# Editing a minibinder against a TetR/AcrR family regulator

The target, a TetR/AcrR family transcriptional regulator from Actinomycetes, or possibly one domain of it: MAAIRNARERARSALVEEIKAEAFRQLSAHGSAGLTIRAIARELGMVPSALYRYFPSREQLLTAMIIDSYTALADHLDAAAATQETHRNRWLAVCRGVREWAFDRPHQYALLYGTTVPGYQAPQDTIAPAARIPALLLGIACDAWRAGQLTQPAEEPWSDEVAANAATLARATGLLDVPPSLLMRAVSAYTQLFGAVSMELFGHLDGAFDDDAVFFDHSITLLADLVGFRTS

The starting binder, 81 residues long: SHDRRRLRELIRRLKEADAADDDRAVDDIYYQAFVLLVSGIEKQLPPEVAQFLALDLIEAQFQGTEEQAAAADRIVDQYLN

Folding the sequences together gives this model.
Amino acid sequence: MAAIRNARERARSALVEEIKAEAFRQLSAHGSAGLTIRAIARELGMVPSALYRYFPSREQLLTAMIIDSYTALADHLDAAAATQETHRNRWLAVCRGVREWAFDRPHQYALLYGTTVPGYQAPQDTIAPAARIPALLLGIACDAWRAGQLTQPAEEPWSDEVAANAATLARATGLLDVPPSLLMRAVSAYTQLFGAVSMELFGHLDGAFDDDAVFFDHSITLLADLVGFRTS
Amino acid sequence: SHDRRRLRELIRRLKEADAADDDRAVDDIYYQAFVLLVSGIEKQLPPEVAQFLALDLIEAQFQGTEEQAAAADRIVDQYLN
Repeated sequence: MAAIRNARERARSALVEEIKAEAFRQLSAHGSAGLTIRAIARELGMVPSALYRYFPSREQLLTAMIIDSYTALADHLDAAAATQETHRNRWLAVCRGVREWAFDRPHQYALLYGTTVPGYQAPQDTIAPAARIPALLLGIACDAWRAGQLTQPAEEPWSDEVAANAATLARATGLLDVPPSLLMRAVSAYTQLFGAVSMELFGHLDGAFDDDAVFFDHSITLLADLVGFRTS
Repeated sequence: SHDRRRLRELIRRLKEADAADDDRAVDDIYYQAFVLLVSGIEKQLPPEVAQFLALDLIEAQFQGTEEQAAAADRIVDQYLN
């Protein structure tokens, strides 16, 4: 009885993965605009009702794909960080990893960080997987601070409103053992990193540089310096 | 009634979208019919059974034989009113 139920569960999981694999292949070939359950069913030789048992709507399929894409990006960045020994080099490896993943998987990157998908609103289920990415970058910065290997920026006279934002960020992240100014610099660097990758991938930097990768590599060293990572 | 009339209209539109090879419209209309049927069937049956029955009824009405579609219509009459 248990062996039969486990076999059915494995068969169901394998089918879900086959459906998602075909969905990602169509995403890569045609972008999100061409992604439909009917087209996936046709390609897999399935009646539509068979797919609707697993993904009752296109929106639920998109949600599953978004969660998988965030998870894949976060896993890729964790692996990149793990190849480096210094906190600065871990930060830079993550930054390069974002660009590498984006250019290898431009339709998946656009699904996460590009224009909205018509008729789709990302549900709460996507928040935790999405949060892994900035949490990795903040974590590297906080680790460097705890190790005494992060230069703290000079204290600046913040407005009360900026200080309140920094306090809110510290509470939202639970990172209460580090200066809020570190968190603000790390988040600023995170937004600039993704801004740079997005602007390049979506063609907004076309013609600006002889070599966009050289611009990117320089930009992420400026971001590492902004956060305060020591060069040695 | 209102729900049965709406389901018949959704099935007609589903067939039209399919004939036009409009994959996005097929997805959208199929889901609308699914939600409508599940809401009616769940008044009498457990949610898991309601979902399976709703999908079978739509498939019979959408791409079934005339006999299958007629049988599905009679079953729908038991749940949408």

The site ran from Ala33 to Gln60 of the target, across short helices and their connecting loops. Every structure and outcome here came from a prediction, and none from an experiment. Each round edited the best design so far, the parent.

## Round 1: glutamate in place of Phe52 and of Gln63

These helix 3 edits strengthened the modelled interaction and were kept. Binder Phe52 had rested against target Arg53; glutamate formed a salt bridge there, as did binder Glu59. Position 63, previously unengaged, now hydrogen-bonded to target Ser49, including its backbone. Either edit could have supplied the gain.

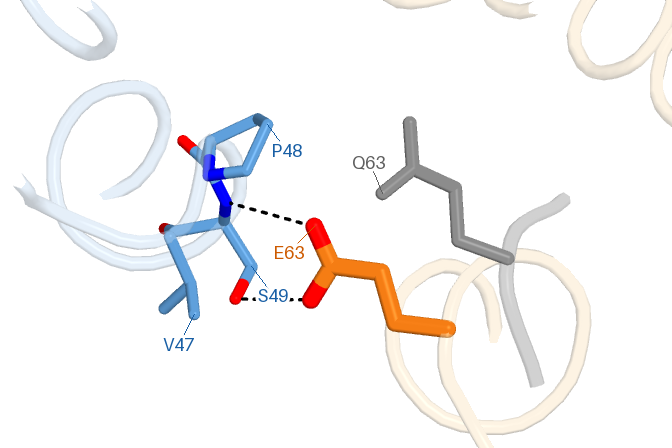
Glutamate (orange) in place of Gln63 (gray), with target Val47, Pro48 and Ser49 (blue). Only one of the repeated predictions is pictured each time, with dashes for its possible hydrogen bonds; some don't hold up in repeat predictions, and the text doesn't count them.

## Round 2: glutamine in place of Asp21

This loop edit was predicted to stabilize the complex and was carried forward. Yet target Arg38 lost salt bridges with binder Asp21 and Asp23, plus a backbone hydrogen bond with binder Asp18, and glutamine found no lasting partner. The contacts did not explain the improvement.

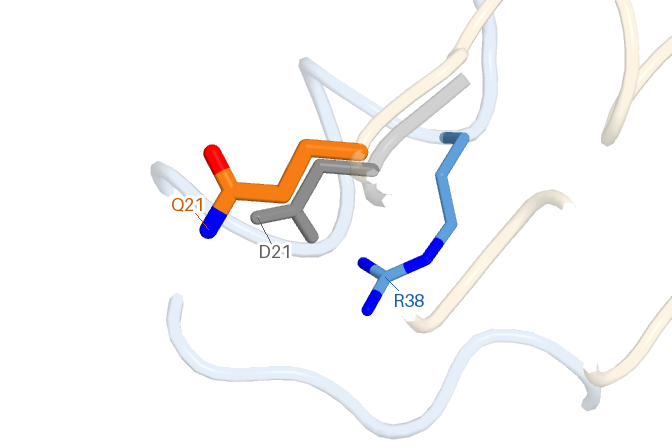
Glutamine in place of Asp21, with target Arg38.

## Round 3: aspartate in place of Glu59

The modelled interaction got much weaker, so the parent stayed. From helix 3, glutamate had touched target Ser49 while pairing with Arg53. Aspartate, one carbon shorter, hydrogen-bonded to Ser49 but lost the salt bridge, and binder Phe62 and Glu63 lost contacts too. Reach apparently mattered even with charge preserved.

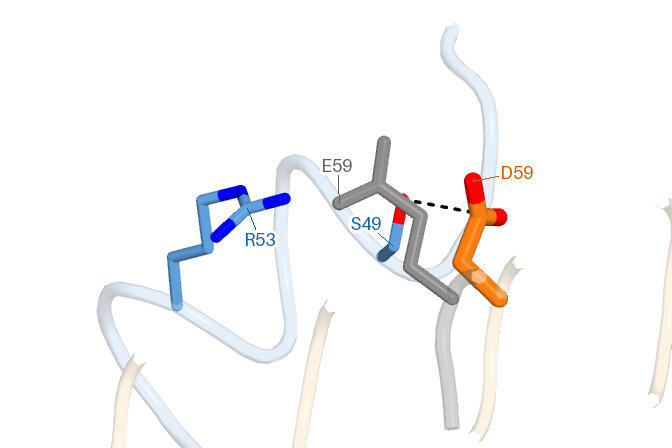
Aspartate in place of Glu59, with target Ser49 and Arg53.

## Round 4: leucine in place of Asp56, aspartate in place of Glu63

Predicted to destabilize the complex, this helix 3 pair was dropped. Uncharged leucine only grazed target Arg53, where Asp56 had made a salt bridge. Binder Asp63 kept the hydrogen bonds to target Ser49 but no longer nestled against it or Pro48.

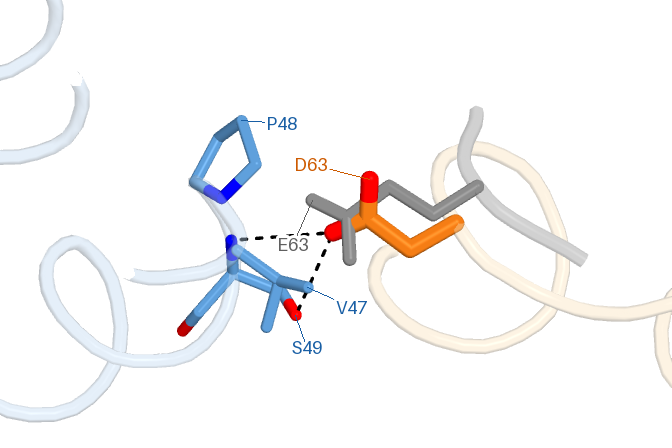
Aspartate in place of Glu63, with target Val47, Pro48 and Ser49.

## Round 5: valine in place of Asp56, glutamine in place of Glu63

The modelled interaction was essentially unchanged, and the parent remained. Binder positions 56 and 59 lost their salt bridges to target Arg53, while Gln63 retained only contact with target Pro48. Binder Glu59 picked up a hydrogen bond to the backbone of target Ser49, perhaps compensating.

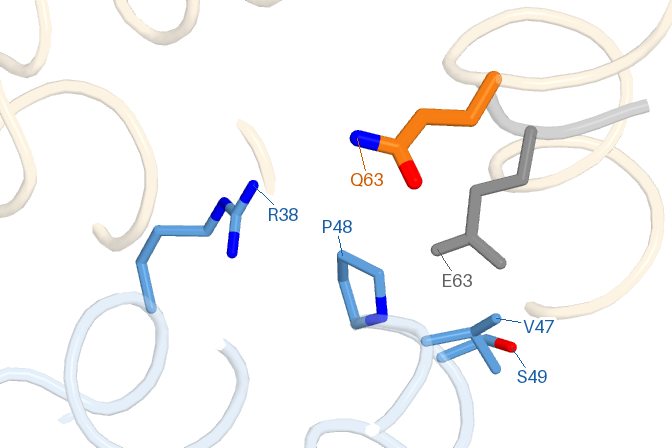
Glutamine in place of Glu63, with target Arg38, Val47, Pro48 and Ser49.

## Round 6: tyrosine in place of Phe34, phenylalanine in place of Leu55

The modelled interaction got stronger, making this the new parent. On helix 2, tyrosine maintained the contact with target Pro56. On helix 3, leucine had leaned on target Arg53, whereas the broader phenylalanine also covered Tyr52 and Pro56, plausibly burying more surface. Binder Tyr30 gained a hydrogen bond to target Ser49. Neither edit was tested alone.

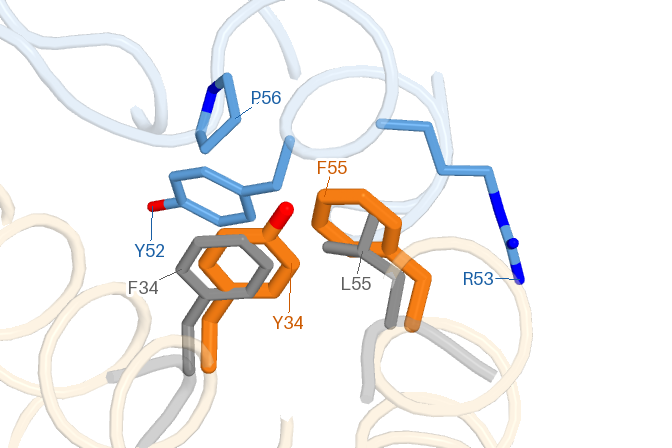
Phenylalanine in place of Leu55 and tyrosine in place of Phe34, with target Tyr52, Arg53 and Pro56.

## Round 7: phenylalanine in place of Tyr34, proline in place of Glu63

This pair was predicted to destabilize the complex and was discarded. The restored phenylalanine still met target Pro56. Proline, which also tends to disrupt helices, lost all of glutamate's contacts with target Val47, Pro48 and Ser49, making it the likelier cause.

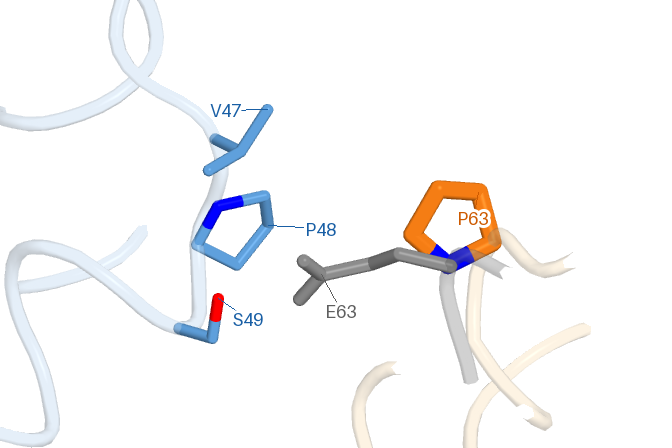
Proline in place of Glu63, with target Val47, Pro48 and Ser49.

## Round 8: tyrosine in place of Val26

A much weaker modelled interaction ruled out this helix 2 edit. Valine had sat against target Arg38; tyrosine reached Pro48 and Tyr52 as well. However, binder Asp27 lost its close fit against target Tyr52, and binder Tyr30 left target Ser49. The large ring may have crowded its neighbours.

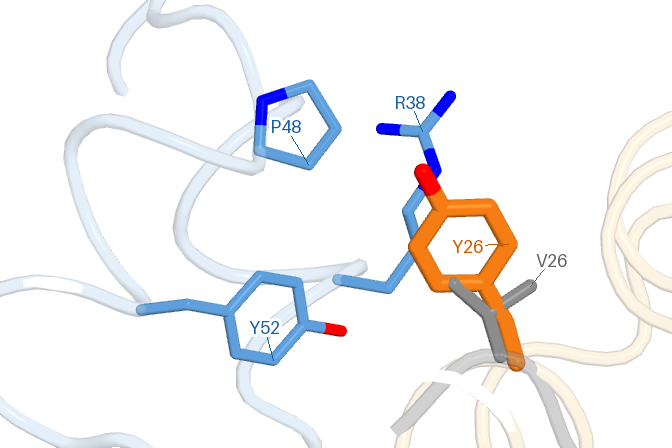
Tyrosine in place of Val26, with target Arg38, Pro48 and Tyr52.

## Round 9: tyrosine in place of Glu52, leucine in place of Asp56

The prediction was a strongly destabilized complex, and the parent stood. Binder position 52, by now only skimming target Arg53, did the same as tyrosine. Leucine again forfeited the Asp56 salt bridge. Removing both acids probably left that arginine less well complemented.

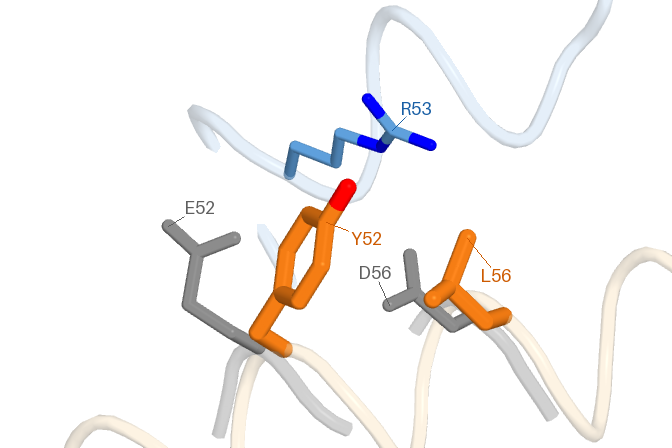
Leucine in place of Asp56 and tyrosine in place of Glu52, with target Arg53.

## Round 10: lysine in place of Phe55

The modelled interaction held about level, and the edit was not adopted. Lysine gave up the ring's contacts with target Tyr52 and Pro56, but lay along Arg53 and hydrogen-bonded to its backbone. That bond may have offset the lost surface.

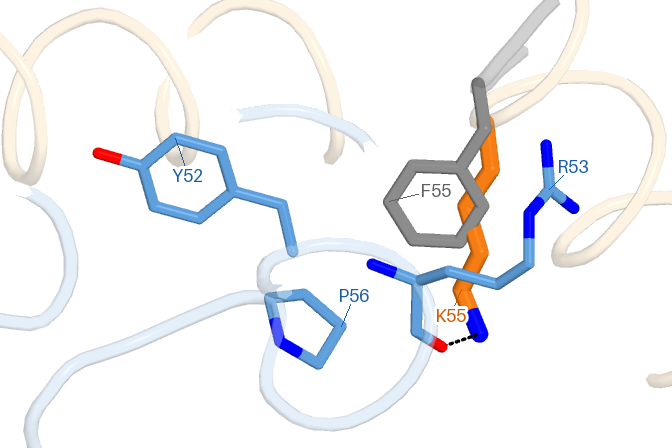
Lysine in place of Phe55, with target Tyr52, Arg53 and Pro56.

## Round 11: glutamine in place of Asp23, tryptophan in place of Phe55

These edits were predicted to destabilize the complex greatly and were rejected. On helix 2, Asp23 had touched target Thr36 and Arg38 and paired with Arg42. The variant could not be placed reliably on the target, so blaming the lost charge or tryptophan's bulk would be conjecture.

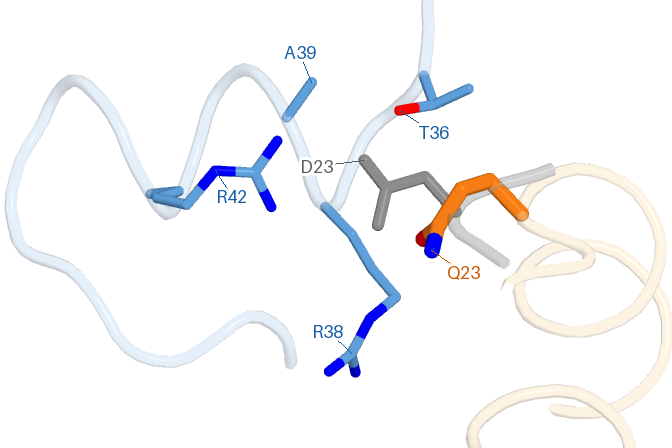
Glutamine in place of Asp23, with target Thr36, Arg38, Ala39 and Arg42.

## Round 12: aspartate in place of Glu66

The modelled interaction hardly changed, and the parent was retained. Neither acid at this helix 4 position engaged the target consistently, which probably made its length unimportant.

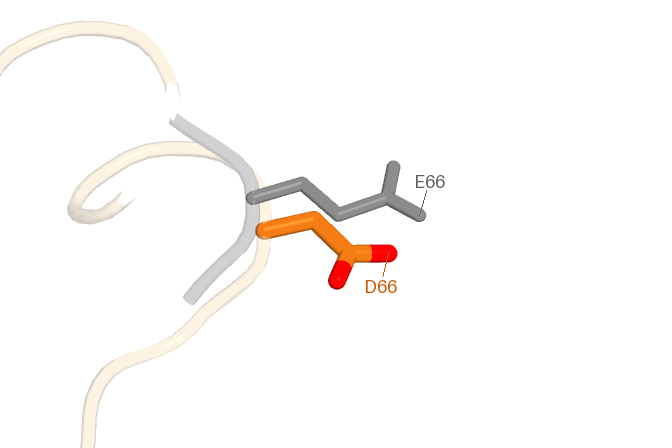
Aspartate in place of Glu66, with no target residue near enough to draw.

## Round 13: glycine in place of Tyr31, serine in place of Phe55

The modelled interaction weakened sharply, and neither edit survived. Tyr31, on helix 2, had covered target Pro56 and Ser57; glycine scarcely reached Pro56. Serine merely brushed target Ser49 and Arg53. Losing both rings presumably stripped away much of the buried surface.

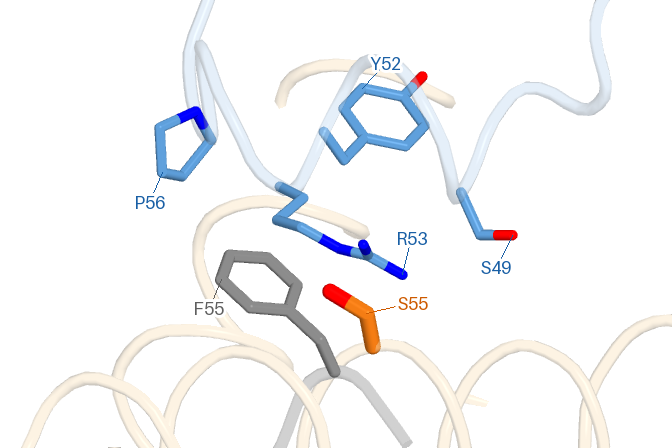
Serine in place of Phe55, with target Ser49, Tyr52, Arg53 and Pro56.

## Round 14: tyrosine in place of Phe55, histidine in place of Glu63

Strong destabilization was predicted, so the parent continued. The new tyrosine hydrogen-bonded to the backbone of target Tyr52 but left Pro56, as did binder Tyr34. Histidine touched only target Pro48, and binder Glu59 lost its salt bridge. The new bond apparently could not repay those losses.

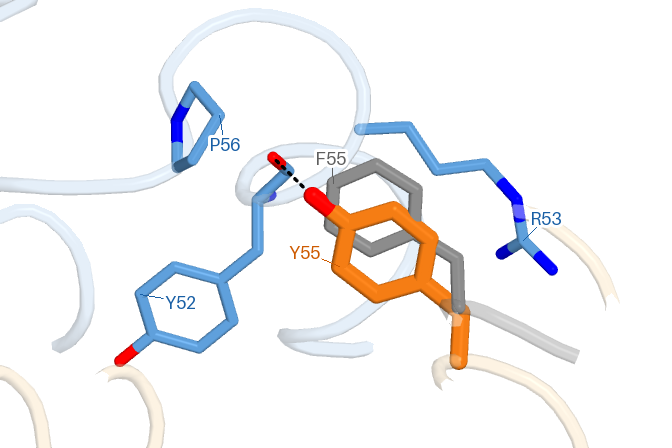
Tyrosine in place of Phe55, with target Tyr52, Arg53 and Pro56.

## Round 15: leucine in place of Asp56, arginine in place of Glu63

This pair made the modelled interaction far weaker and was set aside. Leucine once more removed a salt bridge to target Arg53. The new arginine only skirted target Val47 and Pro48, without glutamate's hydrogen bonds to Ser49. Its positive charge may also have suited this arginine-rich site poorly.

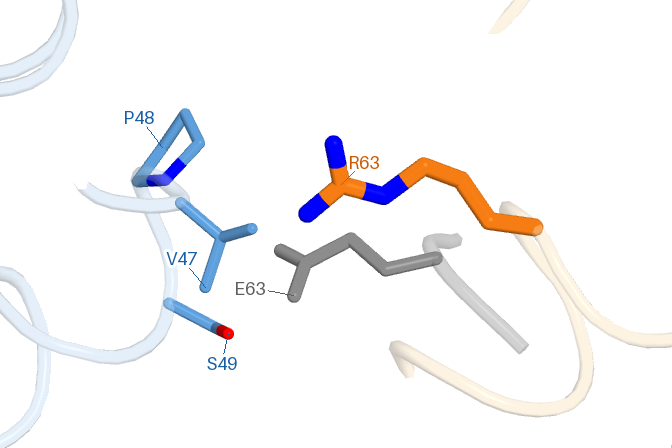
Arginine in place of Glu63, with target Val47, Pro48 and Ser49.

## Round 16: glutamine in place of Arg24, glycine in place of Tyr31

The complex was predicted to be much less stable, and these helix 2 edits were abandoned. Binder Arg24 had lain against target Arg58 despite their shared positive charge; glutamine just grazed target Ala33 and Thr36. Any relief from repulsion was seemingly outweighed, perhaps by losing Tyr31's contacts with target Pro56 and Ser57.

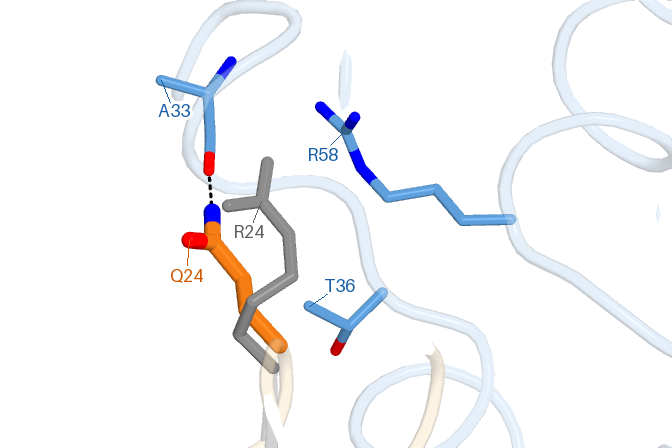
Glutamine in place of Arg24, with target Ala33, Thr36 and Arg58.

## Round 17: glutamine in place of Val26

The modelled interaction got weaker, leaving the parent in place. Like valine, glutamine rested on target Arg38, but binder Tyr30 lost target Ser49 and binder Phe62 lost target Pro48. As with tyrosine here, a larger side chain may have unsettled nearby contacts.

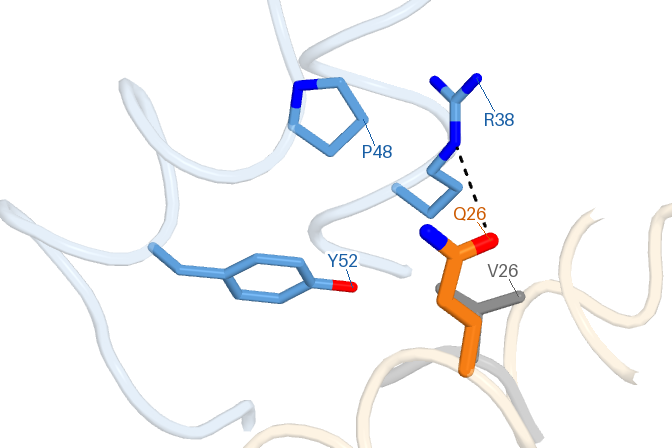
Glutamine in place of Val26, with target Arg38, Pro48 and Tyr52.

## Round 18: proline in place of Arg24, glutamate in place of Phe62

Predicted to destabilize the complex severely, this pair was not kept. Proline met target Thr36 instead of Arg58. On helix 3, glutamate lost phenylalanine's contact with target Pro48, whose nonpolar ring offers little to a charged group. The two effects could not be separated.

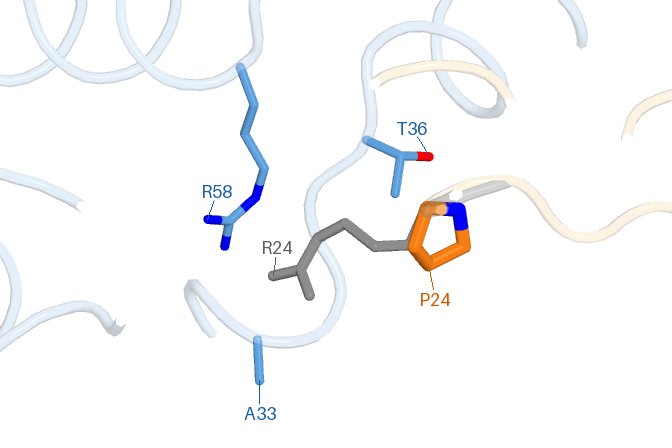
Proline in place of Arg24, with target Ala33, Thr36 and Arg58.

## The final design

The best design overall came from round 6: SHDRRRLRELIRRLKEADAAQDDRAVDDIYYQAYVLLVSGIEKQLPPEVAQELAFDLIEAQFEGTEEQAAAADRIVDQYLN

It carried Gln21, Tyr34, Glu52, Phe55 and Glu63. Its modelled interaction was much stronger than the starting binder's, and its interface was predicted with confidence.

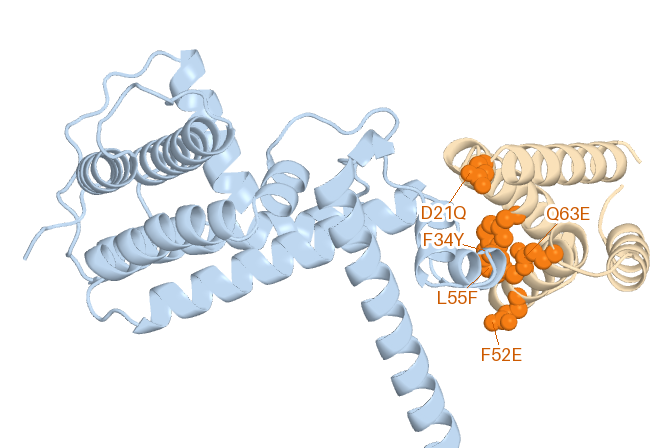
The final complex, with the target pale blue, the binder pale orange and the changed side chains as orange spheres.

## What this target wants from a binder

The predictions favored acids facing the target's arginines: binder Asp18 at Arg38, Asp23 at Arg42, and Asp56 and the longer Glu59 at Arg53. Binder Asp27, never edited, hydrogen-bonded to target Tyr52 and the backbone of Ile37 and Arg38, while binder Glu63 did so with target Ser49. Not every acid was needed: position 21 did better as glutamine, and round 5 tolerated losing Asp56 and Glu63 together.

The favored design also laid aromatic rings over the target's prolines and their neighbours: binder Tyr31, Tyr34 and Phe55 around Pro56, Phe62 on Pro48, and Tyr30 against Ser49 and Tyr52. Lysine was a comparable alternative at binder position 55, and compact valine did best at 26.

The predictions argued against enlarging binder Val26 or shortening Glu59. With less certainty, because the edits came in pairs, they also disfavored leucine at 56, glycine at 31, serine, tyrosine or tryptophan at 55, glutamate at 62, and aspartate, proline, histidine or arginine at 63.